Antibody variants against a bacterial DUF4160 protein

The target is a bacterial DUF4160 domain-containing protein, or possibly one domain of it: MPTVQQIPGPYRLYFYSFDCTEPPHVHVQRERMVCKFWLDPLMLCDNHGFTPHELRKIRHLIERYNDHIMEAWYEHCGETPDYD

Its site combines a helical surface rich in charged residues with nearby loops and strands. The binder is an antibody Fv that starts as: VH: QVQLVESGGGVVRPGRSLRLSCAASGFTFSIFIMNWVRQAPGKGLEWVADIRGRRGKKYYRDSVKGRFTISRDDSKNTLYLQMNSLRTEDTAVYYCAREGSWQITSSSTDDSNAVWGLGTTVTVSS VL: DIVMTQSPLSLSVTPGEPASISCRSSQSYLSDKGSDLLDWYLQKPGHSPQLLIYLAEERDSGVPDRFSGSGSGTEYTLKISRVEAEDVGVYYCMQLTPNDSTFGQGTKLEIK

Predicted complex (target, then binder):
Amino acid sequence: MPTVQQIPGPYRLYFYSFDCTEPPHVHVQRERMVCKFWLDPLMLCDNHGFTPHELRKIRHLIERYNDHIMEAWYEHCGETPDYD
Amino acid sequence: QVQLVESGGGVVRPGRSLRLSCAASGFTFSIFIMNWVRQAPGKGLEWVADIRGRRGKKYYRDSVKGRFTISRDDSKNTLYLQMNSLRTEDTAVYYCAREGSWQITSSSTDDSNAVWGLGTTVTVSS
Amino acid sequence: DIVMTQSPLSLSVTPGEPASISCRSSQSYLSDKGSDLLDWYLQKPGHSPQLLIYLAEERDSGVPDRFSGSGSGTEYTLKISRVEAEDVGVYYCMQLTPNDSTFGQGTKLEIK
Repeated sequence: MPTVQQIPGPYRLYFYSFDCTEPPHVHVQRERMVCKFWLDPLMLCDNHGFTPHELRKIRHLIERYNDHIMEAWYEHCGETPDYD
Repeated sequence: QVQLVESGGGVVRPGRSLRLSCAASGFTFSIFIMNWVRQAPGKGLEWVADIRGRRGKKYYRDSVKGRFTISRDDSKNTLYLQMNSLRTEDTAVYYCAREGSWQITSSSTDDSNAVWGLGTTVTVSS
Repeated sequence: DIVMTQSPLSLSVTPGEPASISCRSSQSYLSDKGSDLLDWYLQKPGHSPQLLIYLAEERDSGVPDRFSGSGSGTEYTLKISRVEAEDVGVYYCMQLTPNDSTFGQGTKLEIK
């Protein structure tokens, strides 16, 4: 279960090995709380325990670190990110 | 050790250009959001620009759009700020800043803290 | 554009007493121009700024627990539970938005 590195904590961002059959997304965990966001377009998929306030923070975090998260997704799933 | 060293500042007349450089060492430069922040004498901090990720998206404060260009050369671990059509209100110390990124659950040899350089001084005067 | 307004602009505190600094954003997190990504920095005299708080409430590594951040939307607060001499300097909030970032004007903290 690879973790997306260099993303501001207290959150752990990660992918499951099964994920590559789905559209790009990321799982986010803090303590017992977990959620899932689709990355393109950015949209909450599942939430277990995060408050609406914390989900907004997580959304803004994913928006700001989108390039890093998408690169990690393509590395996990065996594709090379498109460079500008 | 993580280090950022700015250079390229100086004294110029209005309407002229300068190019600032920031040499980075001690970390994997390509994966960090990099910022330019300035501080006019006796004044507060003012964000100028940032450049994000490997895709190289660039963002600017409104007062410098069209005049300043932020860029990075990941092969040289160097951040740049091209400043054209300089004005007296651009007079400031310019800081290079690595935006903080915090690891929680992964192992890494790179630290993730925010890091700032010591700055380089730009003076625009007649 | 976003304006970050800090209050007070200057603060004189007896050592050991608490201090509180507020930061108000002209744009809320509900706007495409705003966000809940808010940092607090301290710039000590003659030094580059240092990060204290990120994500409005998370302390950076090595920051004493007497520093705490809170708030959301348009109102954010930095508190120091017991001010020490080493806390002297100028405190800045900074909102990191999707398209730009904005510092507050700063709050100078001095020891009485």

All structures and binding effects described here are computed rather than measured. Numbering is sequential along each chain. Binder residues are labelled heavy or light, and all others belong to the target. Each variant is built on and compared with the baseline, the best design so far.

Q: How does the variant with heavy I31K and T105G stack up against the starting baseline?

A: Ahead of it in predicted binding, so both substitutions carry forward. Heavy position 31, in CDR-H1, leaves Gln6 and brushes His68 and Glu75, whose negative charge may suit lysine. Heavy position 105, in CDR-H3, trades packing against Arg12 for faint contact with Gln5 and Gln6. Either change could be responsible.

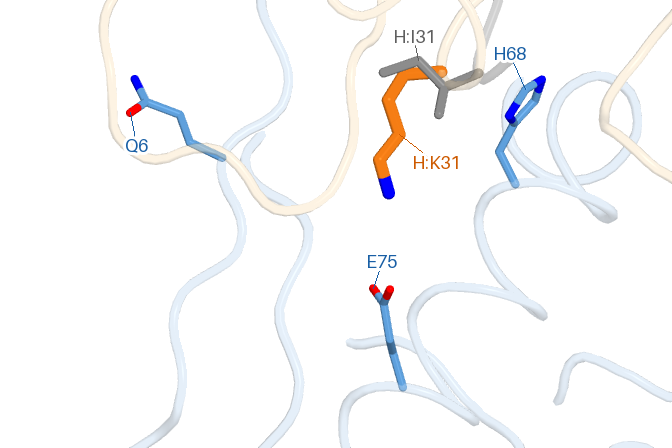
Heavy I31K, with the old side chain gray, the new one orange, and target Gln6, His68 and Glu75 blue. Throughout, dashed lines are the polar contacts of just the one model drawn; the text counts only contacts that most of the models share.

Q: Do heavy D50E, G100F and S107N with light D36E leave binding better or worse?

A: Neither; predicted binding is about equal, and the baseline stays. Heavy Glu50 preserves the salt bridge to Arg64, while light Glu36 loses the one to Arg56. Heavy Phe100 drops a backbone hydrogen bond to Tyr65. New packing elsewhere may compensate.

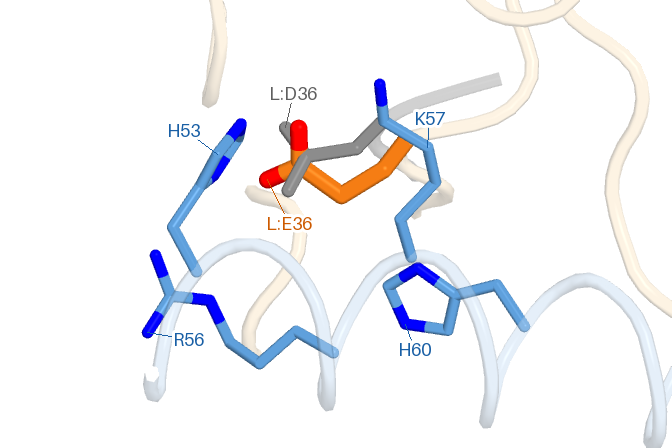
Light D36E with target His53, Arg56, Lys57 and His60.

Q: Do heavy F32L and G105L with light L37S make the association less stable?

A: Yes, far less stable by prediction, and none is kept. Light Leu37 in CDR-L1 rests against His60, Leu61 and Arg64, whereas both heavy positions only graze the target. Small, polar serine plausibly sacrifices that packing, but the variant cannot be placed reliably enough to tell.

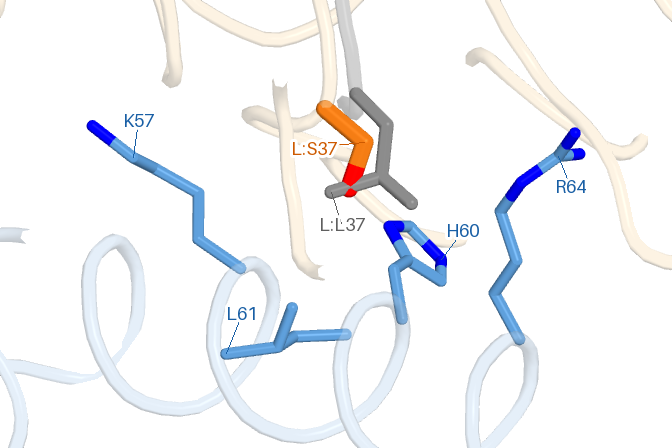
Light L37S laid onto the baseline pose, with target His60, Leu61 and Arg64.

Q: Would heavy E99F with light S35P and T97I bind better or worse than the baseline?

A: Far worse in the prediction, so the baseline stands. Phenylalanine cannot reproduce heavy Glu99's salt bridge to Arg64. Light Thr97 also hydrogen-bonds to that arginine through its backbone, and proline might distort CDR-L1 beside His60. With no dependable model of this complex, the cause remains uncertain.

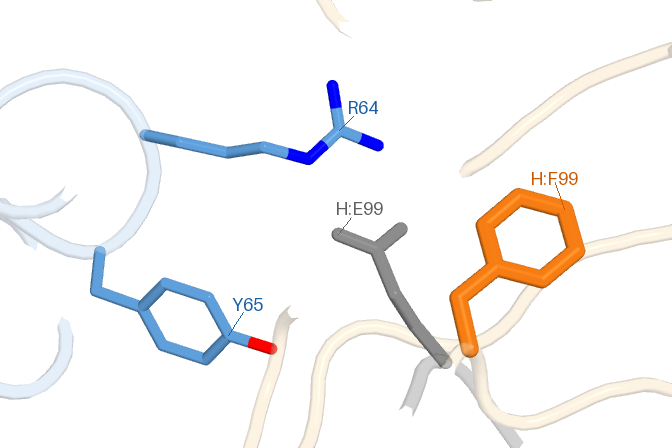
Heavy E99F laid onto the baseline pose, with target Arg64 and Tyr65.

Q: Should heavy S107T and light Y29N go into affinity maturation?

A: They are optional; predicted binding seems unaffected, and they are left out. Heavy position 107 makes no lasting contact either way. Light Asn29 loosens the tyrosine's packing against Arg56, but light Leu30 now meets that arginine, perhaps making up the difference.

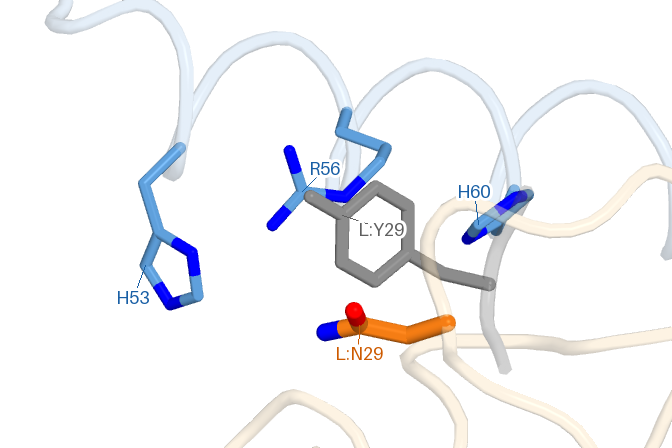
Light Y29N with target His53, Arg56 and His60.

Q: True or false: heavy S30T and G53Q with light L96K and P98K change binding very little.

A: False; predicted binding improves, and this becomes the baseline. Heavy Gln53 in CDR-H2 packs against His68, which glycine only skims, while heavy Thr30 has no steady contact. In CDR-L3, light Lys96 maintains packing with Arg64, and light Lys98 touches Glu63 less than proline does. Heavy Arg55 also gains contact with Tyr83. No substitution can be credited alone.

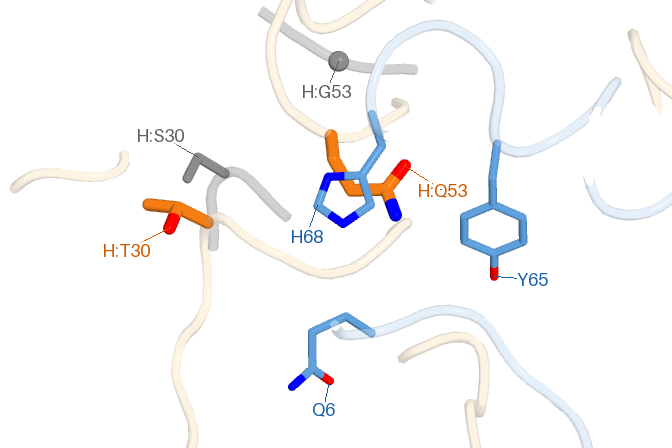
Heavy G53Q and S30T with target Gln6, Tyr65 and His68.

Q: How does heavy W102Y with light S35G and D36L compare with the baseline?

A: Roughly level in modelled binding, so nothing is adopted. The ring at heavy position 102 shifts from Gly9 and Pro10 to Ile7, Leu61 and Tyr65. Light Leu36 forfeits the Arg56 salt bridge, a loss possibly balanced by backbone hydrogen bonds from light Gly35 to His53 and His60.

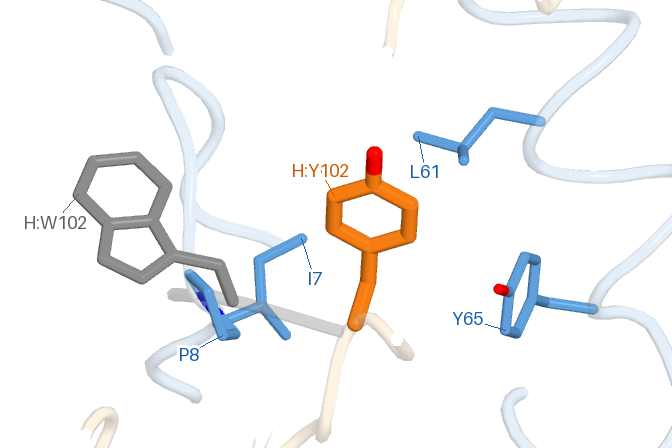
Heavy W102Y with target Ile7, Leu61 and Tyr65, the old binder laid onto the new pose.

Q: Is binding left better or worse by heavy R52S, G100R and Q103D with light E58N?

A: Much worse, as computed, and the variant is dropped. Light Asn58 loses the salt bridge to Arg30, and heavy Ser52 exchanges packing against Arg64 for a hydrogen bond to Asp67. These losses may outweigh heavy Arg100's new contacts with Pro8 and Tyr65. Heavy Asp103 also brings charge near nonpolar Ile7 and Leu13.

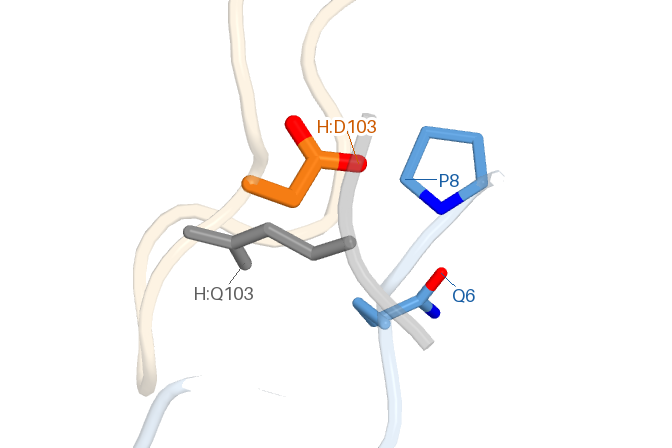
Heavy Q103D with target Gln6 and Pro8, the old binder laid onto the new pose.

Q: Do heavy D50Y, G100E, Q103D and T109D destabilize the association?

A: Yes, predicted stability falls sharply, and the baseline holds. Heavy Tyr50 lies against Arg64 but cannot form aspartate's salt bridge. The other substitutions add negative charge to CDR-H3 without finding charged partners. Both effects may hurt, despite a new bridge from heavy Arg52 to Asp67.

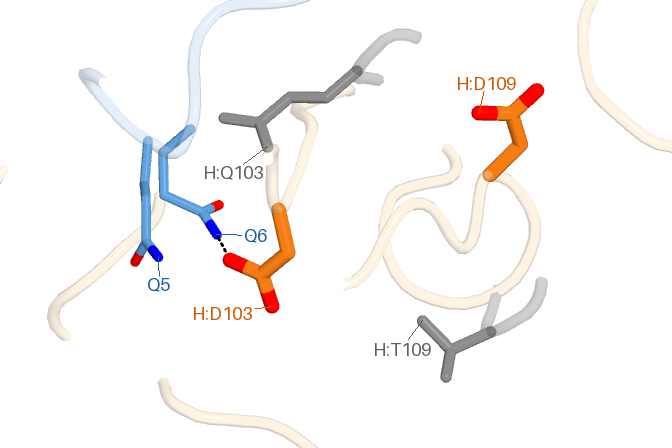
Heavy Q103D and T109D with target Gln5 and Gln6, the old binder laid onto the new pose.

Q: Would heavy Q53G and G100R with light K96L bind better or worse?

A: Better, the prediction says, and all three enter the baseline. Restored heavy Gly53 replaces packing against His68 with a backbone hydrogen bond, and restored light Leu96 still meets Arg64. Heavy Arg100 bonds to Tyr65 through its backbone. Elsewhere, heavy Lys31 gains a salt bridge to Glu75 and heavy Ile104 reaches Phe15, although heavy Arg54 loses its bridge to Glu71. Heavy G100R also appears in a much poorer variant, so context probably matters.

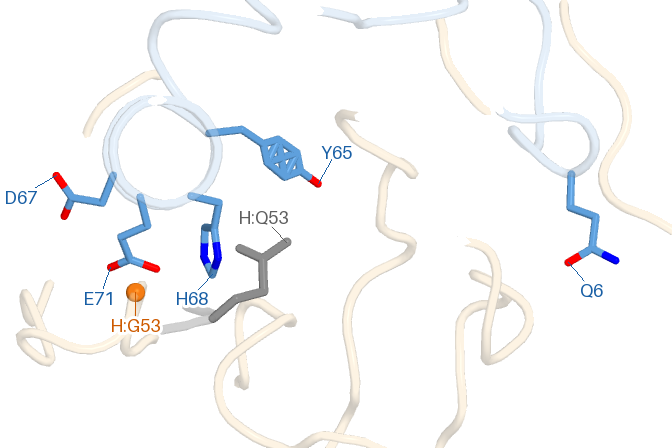
Heavy Q53G with target Asp67, His68 and Glu71.

Q: Do heavy R55L and light L96D belong in affinity maturation?

A: No; they are predicted to undermine binding severely. Heavy Leu55 loses arginine's packing against Tyr83. Light Asp96 gains a salt bridge to Arg64, so its contacts do not explain the decline. Since leucine and lysine both appear there in improved variants, a short acid may be costly to bury, but the heavy substitution could equally be responsible.

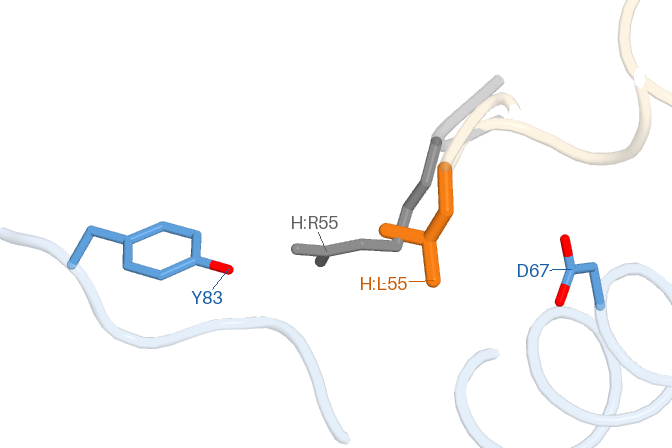
Heavy R55L with target Asp67 and Tyr83.

Q: True or false: heavy S106M and S108T with light L55Y hardly alter binding.

A: False; predicted binding deteriorates, and none is retained. The heavy positions make little or no contact. In CDR-L2, light Tyr55 still lies against Pro10 and Tyr11 but shifts its other packing from Lys57 to Leu61, while light Tyr54 loses packing with Gly9. The larger ring may fit less comfortably than leucine.

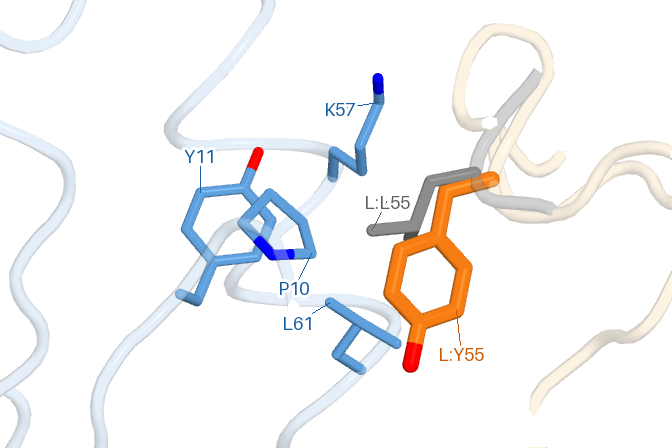
Light L55Y with target Pro10, Tyr11, Lys57 and Leu61.

Q: How do heavy D50Y, Q103R and S106G with light K98P stack up against the baseline?

A: Behind it in predicted binding, so they are set aside. Heavy Tyr50 again gives up the Arg64 salt bridge, and light Pro98 loosens contact with Glu63, although heavy Arg103 packs against Ile7. Both variants carrying heavy D50Y decline, which suggests that the acid matters.

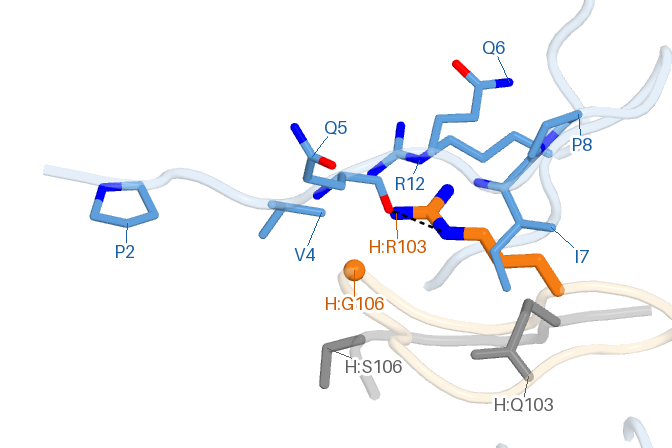
Heavy Q103R and S106G with target Gln5, Gln6, Ile7 and Arg12.

Q: Do heavy G53H, K57F and W102V with light D36Y leave binding better or worse?

A: Worse by prediction, and the baseline remains. Light Tyr36 loses aspartate's hold on Arg56, Lys57 and His60. Heavy His53 trades the His68 backbone bond for contacts with Asp67, Glu71 and Tyr83, while heavy Arg54 lets go of Glu71. Either disturbance could count; heavy Phe57 and Val102 keep their predecessors' contacts.

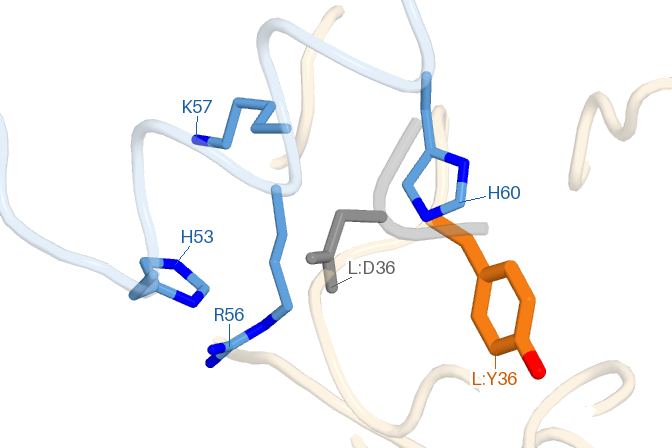
Light D36Y with target His53, Arg56, Lys57 and His60.

Q: Do heavy W102L and S107N with light S101T make the complex less stable?

A: No, computed stability is about the same, and the baseline is unchanged. Heavy Leu102 covers Leu61 and Tyr65 as tryptophan does, so a ring seems unnecessary. Light Thr101 retains a hydroxyl and the hydrogen bond to Arg64, and heavy Asn107 has no steady contact.

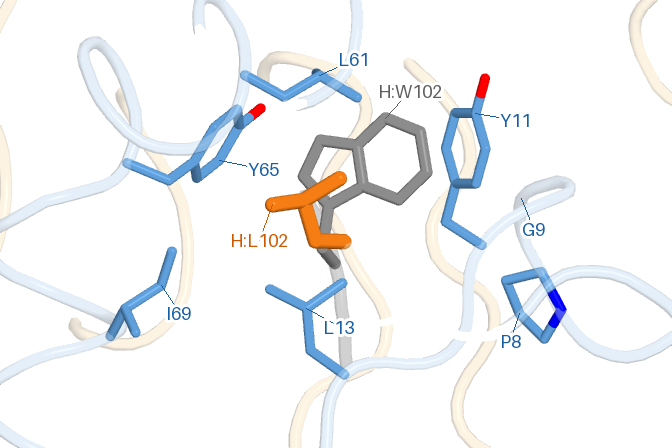
Heavy W102L with target Leu13, Leu61, Tyr65 and Ile69.

Q: Would heavy K31R, R52E and R100K with light D36I bind better or worse?

A: Far worse in the prediction, and the variant is discarded. Heavy R52E reverses a charge near both Arg64 and acidic Asp67, and light D36I removes Arg56's salt-bridge partner. The other substitutions conserve charge. No trustworthy pose emerges, so contacts cannot settle the cause.

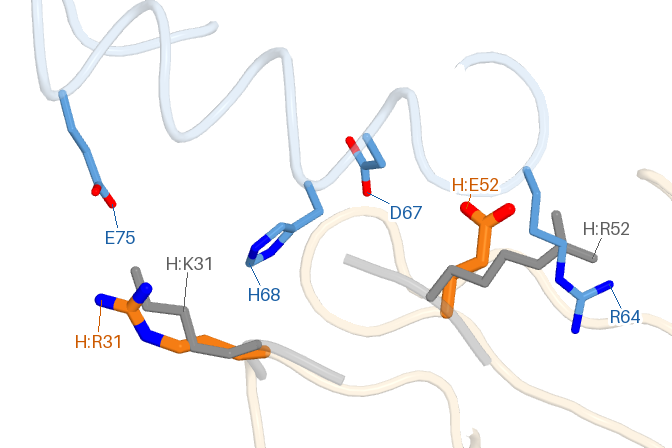
Heavy R52E and K31R with target Arg64, Asp67, His68 and Glu75.

The best design overall is the baseline established by heavy Q53G and G100R with light K96L. It differs from the start by heavy S30T, I31K, G100R and T105G and light P98K. Its predicted binding ranks far above the start's, with moderate confidence in the interface. Its sequence is: VH: QVQLVESGGGVVRPGRSLRLSCAASGFTFTKFIMNWVRQAPGKGLEWVADIRGRRGKKYYRDSVKGRFTISRDDSKNTLYLQMNSLRTEDTAVYYCARERSWQIGSSSTDDSNAVWGLGTTVTVSS VL: DIVMTQSPLSLSVTPGEPASISCRSSQSYLSDKGSDLLDWYLQKPGHSPQLLIYLAEERDSGVPDRFSGSGSGTEYTLKISRVEAEDVGVYYCMQLTKNDSTFGQGTKLEIK

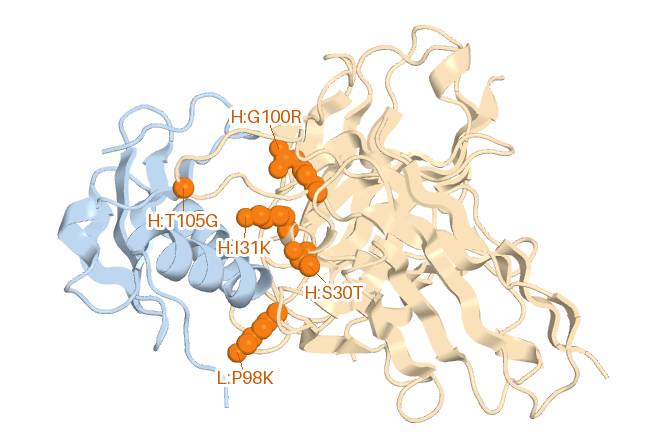
The final complex, with the target pale blue, the binder pale orange and side chains that differ from the start as orange spheres.

The predictions favor a binder that surrounds Arg64, with acids at heavy 50 and 99, aliphatic packing from heavy Ile33 and light Leu37 and Leu96, and hydrogen bonds from heavy Arg52 and CDR-L3. Hydrophobic side chains suit heavy 102, against Leu61 and Tyr65, and heavy 104, against Leu13 and Phe15. Farther out, complementary charges pair heavy Lys31 with Glu75, light Glu57 with Lys57, and light Glu58 with Arg30. The bridge from light Asp36 to Arg56 appears replaceable in some combinations.

Because the substitutions come in groups, the cautions are inferences. The predictions favor avoiding aromatics in place of the acids around Arg64, serine at light 37, a bulky ring at light 55, and aspartate at light 96 or heavy 103.